The target is a FLYWCH-type domain-containing protein from Aphidinae.

Target sequence: MEIVKTNNGGNKICFNGHMYVIKHLGKNKITWCCMKASFLKCTGTMYTELQHDNPVEKNPHYHLPDKEEIKVTKCIQKMKDQVTSSRMINPVEIFTENVSQIETATKDRMPTEDPVKRMLRRQRSKNCPINSTMIEARR

Starting minibinder sequence: MKFEEFYDAETQKEILNLYGKIEYFADDVADDPELFKEVQKLGAQLIEILEKVSPDLAEDFKKDINEFLEENQ

The two are predicted to dock like this:
């Protein structure tokens, strides 16, 4: 079971080829629903404890598991983590290095290079104090 | 009704691939016009496929993606 963060600070869980988002944060457990619940009417659900331990699948999914989607999601999150942790490595190098380490099948599922590089540049910009100060000065 | 029962495996993969690519950028669309355009393009491609195999799902997705894009302009 793996956890991937969203830009909003929320969590996605990857388990057995499926991806989940929080449906309900209970007192003692978390209920997760399939990311494709709205799109495909999928009723896939699972439970974990509050620390994301002891995953238990509850309802089955209405679609096949997709290991390649999970691999791409993890690769993109790793790029986001790298661009946030180092201002010295440019997005082109981050994209190239991470894509060189994945298999061809996963590369075929990746978004194209330019949108990903734009996303990485914006991720770095969001953490820049100078940009935030300039925005406030304009108001 | 189950998605697996309506589509062959290759059609399912194509639909899920396009949807997954849209999801990769969904959180970043609000502040980047080029990412907004990319999501529009992927959405149009997905709608084209869905209209051939499930007009009802296509209509639901059109509504959802249009609302999402309007909220993120």
């Amino acid at each position: 079971m793996e956890i991937v963060k969203t830009n909003n600070g929320g969590n996605k869980i990857c388990f057995n080829g499926h991806m989940y988002v929080i449906k309900h944060l209970g007192k003692n457990k978390i209920t997760w629903c399939c990311m494709k619940a709205s799109f495909l009417k999928c009723t896939g659900t699972m439970y974990t404890e509050l620390q994301h331990d002891n995953p238990v699948e509850k309802n089955p999914h209405y679609h096949l598991p997709d290991k390649e989607e999970i691999k791409v999601t993890k690769c993109i999150q790793k790029m986001k983590d790298q661009v946030t942790s180092s201002r010295m490595i440019n997005p082109v190098e981050i994209f190239t290095e991470n894509v060189s380490q994945i298999e061809t099948a996963t590369k075929d599922r990746m978004p194209t290079e330019d949108p990903v590089k734009r996303m990485l540049r914006r991720q770095r910009s969001k953490n820049c104090p100078i940009n935030s100060t300039m925005i406030e000065a304009r108001r | 009704m189950k998605f697996e029962e309506f589509y062959d495996a290759e059609t399912q993969k194509e639909i899920l691939n396009l949807y997954g690519k849209i999801e990769y950028f969904a959180d970043d669309v609000a502040d980047d016009p080029e990412l907004f355009k990319e999501v529009q393009k992927l959405g149009a491609q997905l709608i084209e496929i869905l209209e051939k195999v499930s007009p009802d799902l296509a209509e639901d997705f059109k509504k959802d993606i249009n609302e999402f894009l309007e909220e993120n302009q």

All structures here, and all verdicts on whether a mutation helps, hurts or preserves binding, come from computation rather than measurement.

## Step 1: Y19I/D27T

Y19I/D27T is predicted to be tolerated. Binder Y19 rests against target F39, and the isoleucine keeps that contact while also reaching target K36 and L40. Binder D27 hydrogen-bonds to the backbone of target N7, whereas the threonine only grazes N8 and K126. Binder I15 and L46 lose F39, but I22 picks it up, so gains and losses may cancel. The starting design remains the template, the best design so far on which each step builds.

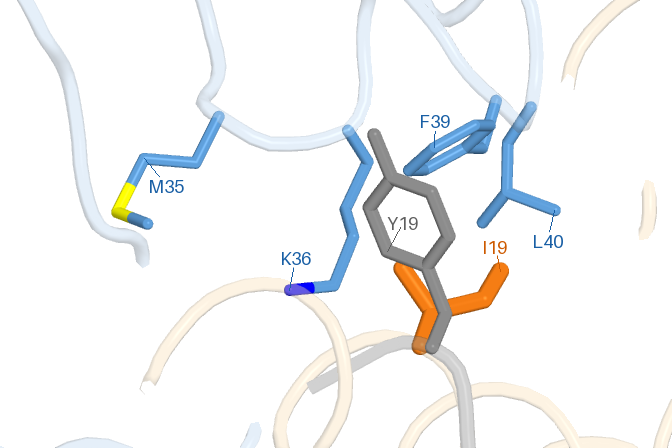
Y19I beside target M35, K36, F39 and L40, with the old side chain gray, the new one orange and the target's residues blue. Throughout, dashed lines are the polar contacts of just the one model drawn; the text goes by what most predictions agree on, which may be fewer bonds.

## Step 2: F3V/D64Y

With F3V/D64Y, computed binding goes down. In the template, binder F3 lies against target L40 and H63 and shares a backbone hydrogen bond with Y62, while binder D64 only brushes target S38. The variant cannot be placed reliably on the target. Valine may be too short to replace the ring, or tyrosine too bulky at 64. Neither is kept.

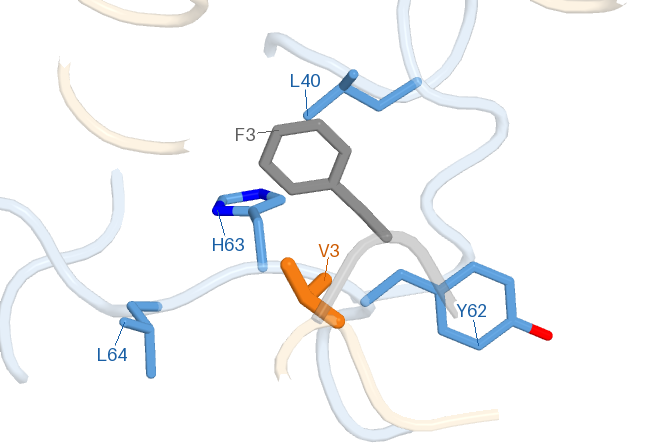
F3V with target L40, Y62, H63 and L64.

## Step 3: E4Q/E34N

E4Q/E34N leaves predicted binding about the same. Binder E4 touches target L64 and bonds to Y62 through its backbone, which needs no particular side chain. Binder E34 leans on target R118 without a salt bridge. The new contacts are uncertain, but neither negative charge appears essential. The template is unchanged.

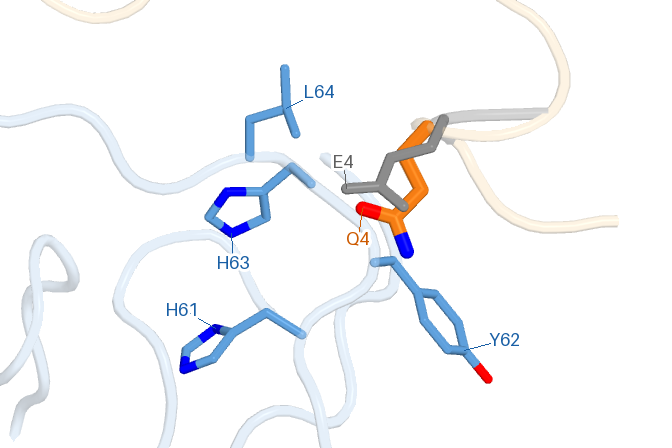
E4Q with target H61, Y62, H63 and L64.

## Step 4: D27E/D28Q/D31Y

D27E/D28Q/D31Y is predicted to weaken binding. All three binder aspartates lie on helix 2: D27 and D28 hydrogen-bond to target N7, D28 forms salt bridges with K80 and K126, and D31 forms one with R122. No dependable pose emerges for the variant. Removing two negative charges opposite a basic surface is a plausible cause, though the mutations cannot be separated. The aspartates stay.

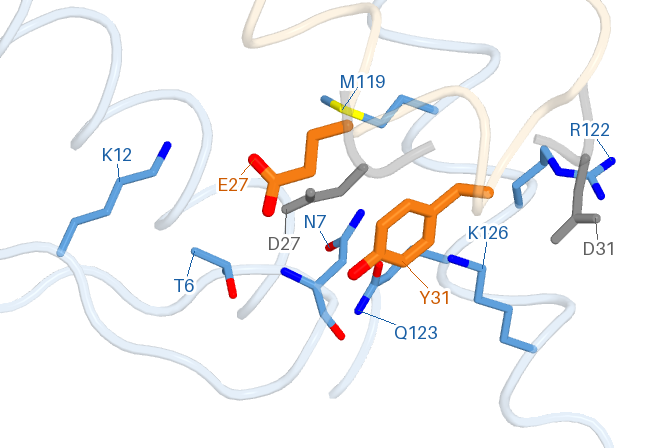
D27E/D31Y laid onto the template's pose, near target N7, M119, R122 and K126.

## Step 5: F25V/D32R

F25V/D32R is predicted to impair binding and is dropped. Binder F25 covers a nonpolar patch of target P111, P115, V116 and M119, and binder D32, in the loop after helix 2, sits against target R122. The variant's placement is unclear. Valine would cover less of the patch and arginine would face a like charge, so either could contribute.

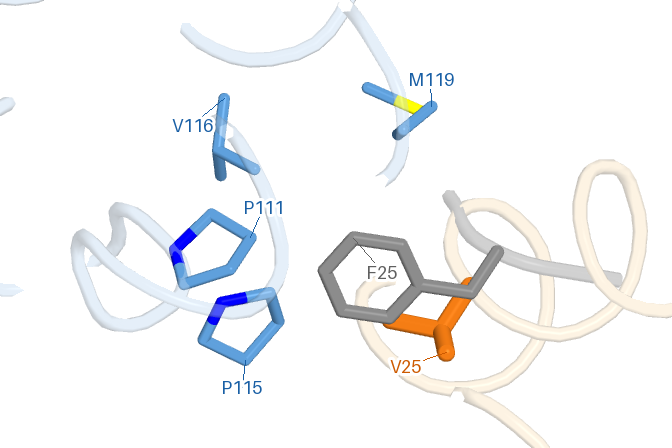
F25V laid onto the template's pose, by target P111, P115, V116 and M119.

## Step 6: K2E/E4D

Computed binding holds steady with K2E/E4D. Near the binder's N-terminus, K2 touches target Y62 and E4 makes its backbone bond to the same residue. The variant's contacts cannot be read with confidence, but accepting a charge reversal and a shorter acid suggests these side chains matter little. The template stays.

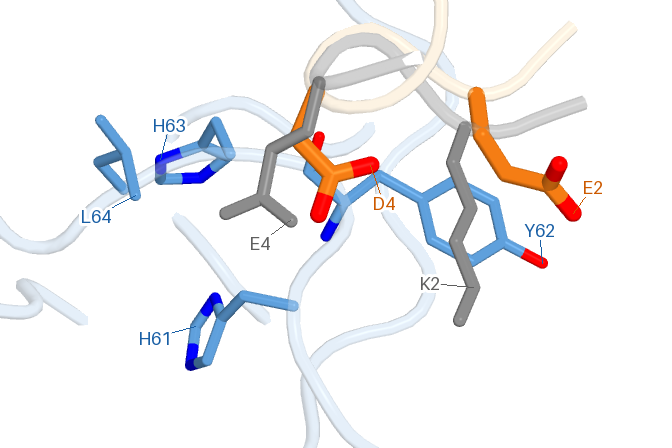
K2E/E4D with target H61, Y62, H63 and L64.

## Step 7: E4S/D28K/D60H

E4S/D28K/D60H is predicted to be damaging and is not kept. The variant has no trustworthy pose, so the explanation rests on the template. There, binder D28 pairs with target K80 and K126, and binder D60, on helix 4, with target K41. Lysine at 28 would turn attraction into repulsion, and histidine at 60 removes the other acid. These are likelier causes than E4S, since position 4 has already accepted two replacements.

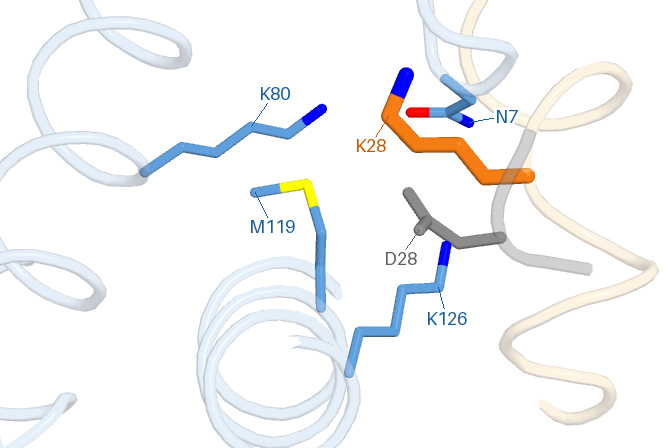
D28K with target N7, K80, M119 and K126.

## Step 8: K2F/L57F

K2F/L57F makes little difference to predicted binding. Binder position 2 loses its hold on target Y62. On helix 4, binder L57 only skims target F39 and L40, whereas the larger phenylalanine settles against L40 and K41. Meanwhile binder F3 loses L40, and I15 and L46 lose F39, so contacts seem to be redistributed with no net benefit. The template is retained.

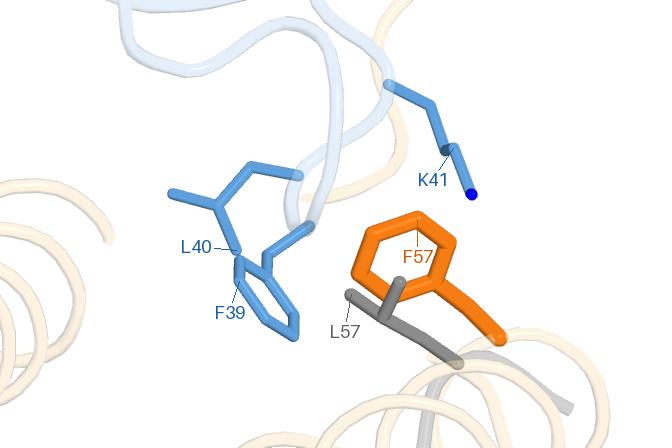
L57F with target F39, L40 and K41.

## Step 9: F25E/L35M

F25E/L35M is predicted to be tolerated. The glutamate at binder position 25 keeps only target P115 from the patch that phenylalanine covered. On helix 3, binder L35 touches target P115 and M119, and methionine again keeps only P115. The contacts do not explain why these losses cost so little, but the ring at 25 appears dispensable in this combination. Neither mutation is carried forward.

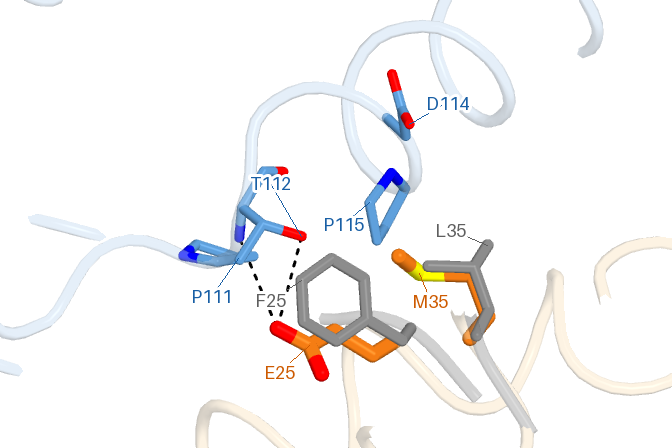
F25E/L35M near target P111, T112, D114 and P115, with the old binder laid onto the new pose.

## Step 10: L16N/G20L

L16N/G20L is predicted to strengthen binding greatly. Binder G20, in the middle of helix 2, makes no lasting contact, but leucine reaches target M19, M35 and E69. Asparagine at 16 lies against target K36 as the old leucine did, and binder Y24 gains hydrogen bonds to target T73.

Leucine probably fills space that glycine left empty, and it also favors a helix more than glycine does. The contacts point to G20L, although it is not tested alone. Both mutations enter the template.

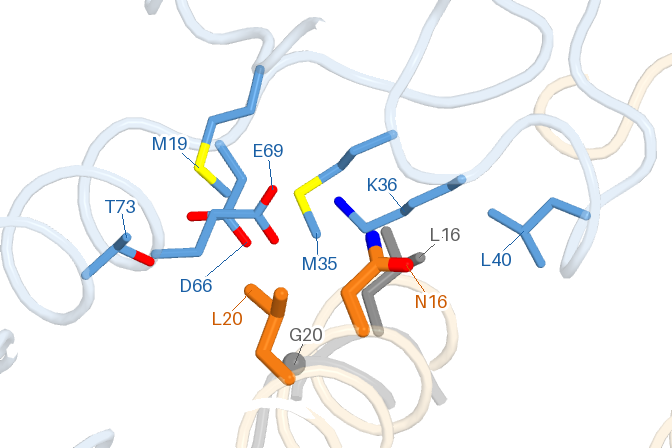
L16N/G20L with target M19, M35, K36, D66, E69 and T73.

## Step 11: D32Q/L35D

Computed binding goes down sharply with D32Q/L35D. In the new template, binder D32 forms a salt bridge with target R118, and L35 rests on P115 and R118. Glutamine at 32 loses the bridge. Aspartate at 35 takes it over but leaves P115, and the binder shifts, losing the backbone bond from E4 to target Y62. A relocated salt bridge seems a poor substitute for the original arrangement, and the pair is discarded.

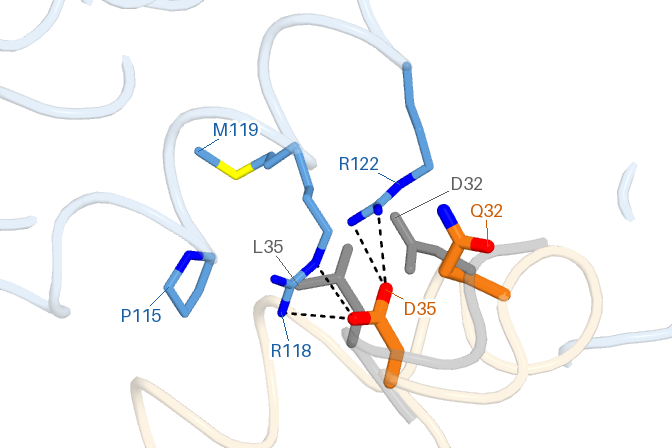
D32Q/L35D with target P115, R118, M119 and R122.

## Step 12: N16S/F25Y/E38Q

N16S/F25Y/E38Q is predicted to impair binding severely. Serine at binder position 16 hydrogen-bonds to target K36, D66 and R109. Tyrosine at 25 bonds to the backbone of target T112 but gives up V116 and M119, and glutamine at 38 loses the contact E38 had with P115. Binder L20 also trades target M19 and M35 for V72. The added hydrogen bonds apparently fail to offset the disturbed packing, though no single mutation can be blamed. None is kept.

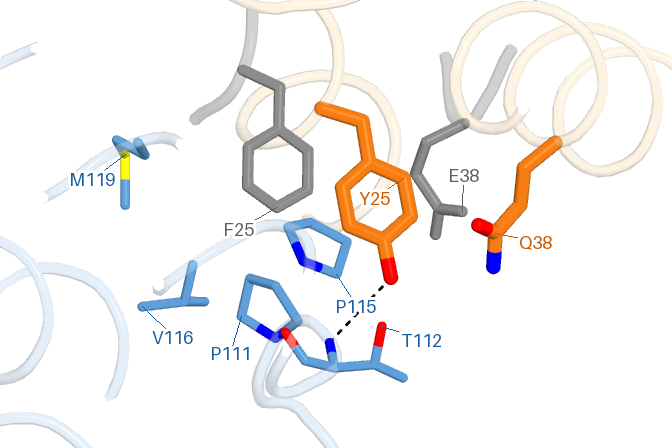
F25Y/E38Q with target P111, T112, P115, V116 and M119.

## Step 13: Q12A/Y24I

Q12A/Y24I leaves computed binding roughly level. Alanine removes the hydrogen bond from binder Q12 to the backbone of target L64. Isoleucine at 24 loses the tyrosine's contacts with target V72 and T73, hydrogen bonds included, but keeps I76 and P111 and adds M119. Nonpolar contact may therefore be enough at 24. The template is unchanged.

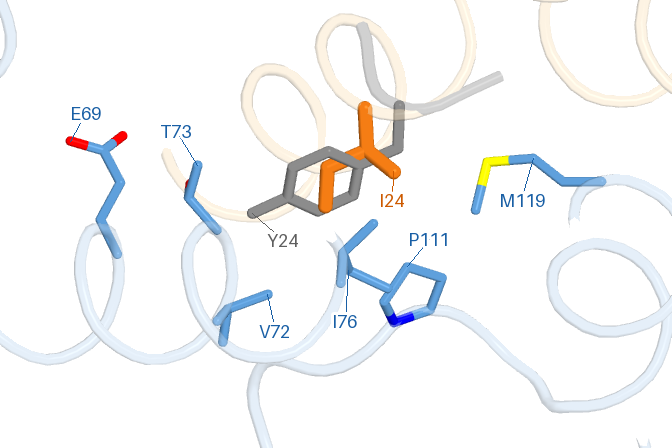
Y24I with target V72, T73, I76, P111 and M119.

## Step 14: A9F/I15F/F25M

A9F/I15F/F25M is predicted to be highly damaging and is rejected. In the template, binder A9 lies just within reach of target L64, I15 meets F39, and F25 covers the patch around P115. The variant finds no reliable pose. Two new rings early in helix 2 could crowd the interface or the binder's own fold, but the cause remains open.

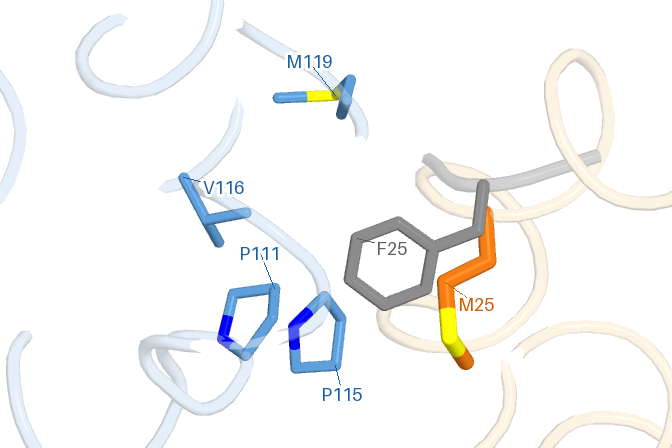
F25M with target P111, P115, V116 and M119.

## Step 15: F3M/E4R

F3M/E4R is predicted to preserve binding. Binder F3 had contacted target L40 and H63, and E4 had contacted H63 and L64 while bonding to the Y62 backbone. Both new residues simply lie against Y62. This end of the binder seems adaptable, and position 3 need not be aromatic. The template stays as it is.

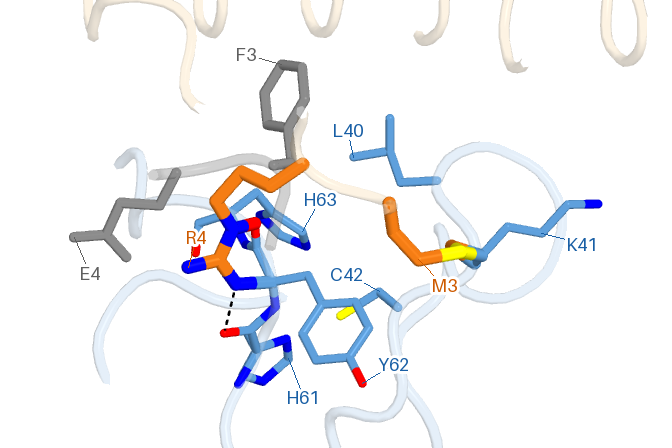
F3M/E4R near target L40, K41, Y62 and H63, with the old binder laid onto the new pose.

## Step 16: K13R/Y19H/L35Y

K13R/Y19H/L35Y is predicted to improve binding. Binder K13 hardly reaches the target, whereas arginine forms a salt bridge with target D108 and a hydrogen bond to the A105 backbone, despite lying near the like-charged R109. Histidine at 19 keeps the contact with target F39. Tyrosine at 35 stays against target P115, as leucine did, and adds a hydrogen bond to its backbone.

Binder N16 also gains a bond to target D66, and K21 one to the D108 backbone. The new anchors at 13 and 35 plausibly account for the gain, but neither is isolated. All three mutations join the template.

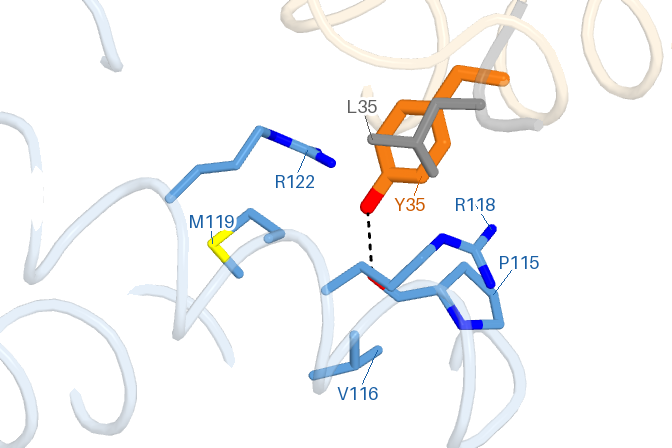
L35Y with target P115, V116, R118, M119 and R122.

## Step 17: Y35D/I65M

With Y35D/I65M, computed binding falls steeply. Aspartate at binder position 35 forms salt bridges with target R118 and R122 but abandons P115, and the distant binder R13 loses its bonds to target A105 and D108. Binder position 65 has no stable target contact before or after, though an effect on the fold is possible. Together with step 11, this suggests that 35 needs to cover P115 more than it needs a charge. The variant is set aside.

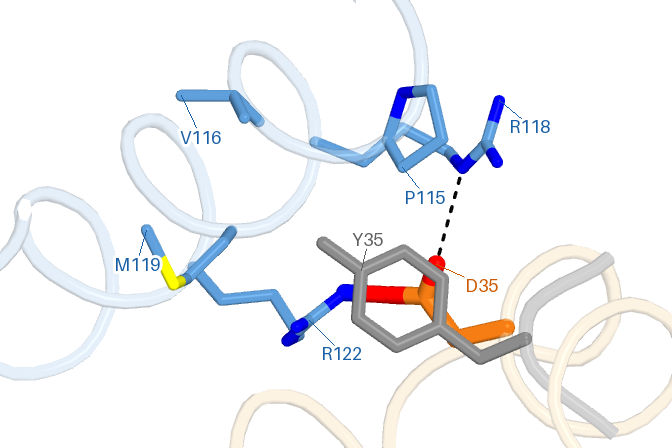
Y35D with target P115, V116, R118, M119 and R122.

## The resulting design

The best design is the template from step 16, carrying K13R/L16N/Y19H/G20L/L35Y. It is predicted to bind far more strongly than the starting design, and its interface is modelled with confidence.

Final sequence: MKFEEFYDAETQREINNLHLKIEYFADDVADDPEYFKEVQKLGAQLIEILEKVSPDLAEDFKKDINEFLEENQ

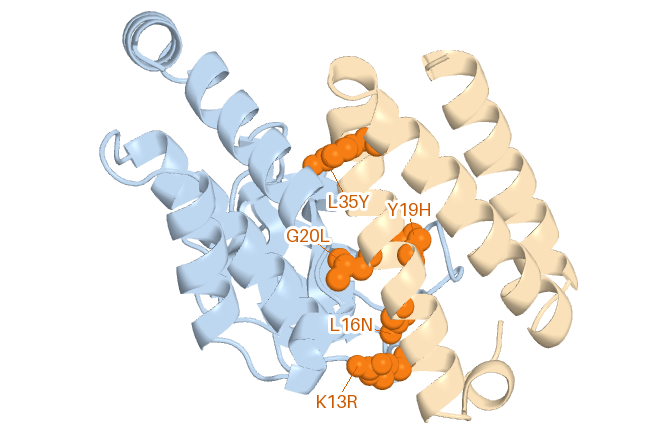
The final complex, with the target pale blue, the binder pale orange and the side chains that differ from the start as orange spheres.

## What the target wants

The predictions favor a binder whose helix 2 combines a nonpolar middle with polar ends, though every position was tested only in combination. In the middle, they favor leucine over glycine at 20, facing target E69 and V72, and tyrosine or isoleucine at 24, against I76 and P111. Binder I15, H19, L46, L50 and F61 surround target F39, and position 19 also accepts tyrosine or isoleucine.

Early in helix 2, the favored design has arginine at 13 for target D108 and asparagine at 16 for K36 and D66. At the far end, aspartates at 28, 31 and 32 meet target R118, R122 and K126, while binder D60 on helix 4 pairs with target K41. Position 35 does best with a large uncharged side chain on target P115, tyrosine in the best design. Phenylalanine is the safest choice at 25, although one variant tolerates glutamate there. Positions 2 and 4 are permissive.

The predictions argue against aspartate at 35, neutralizing or reversing the acids at 28, 31 and 32, and adding rings at both 9 and 15. Extra hydrogen bonds or salt bridges are not favored when they come at the expense of packing around target P115.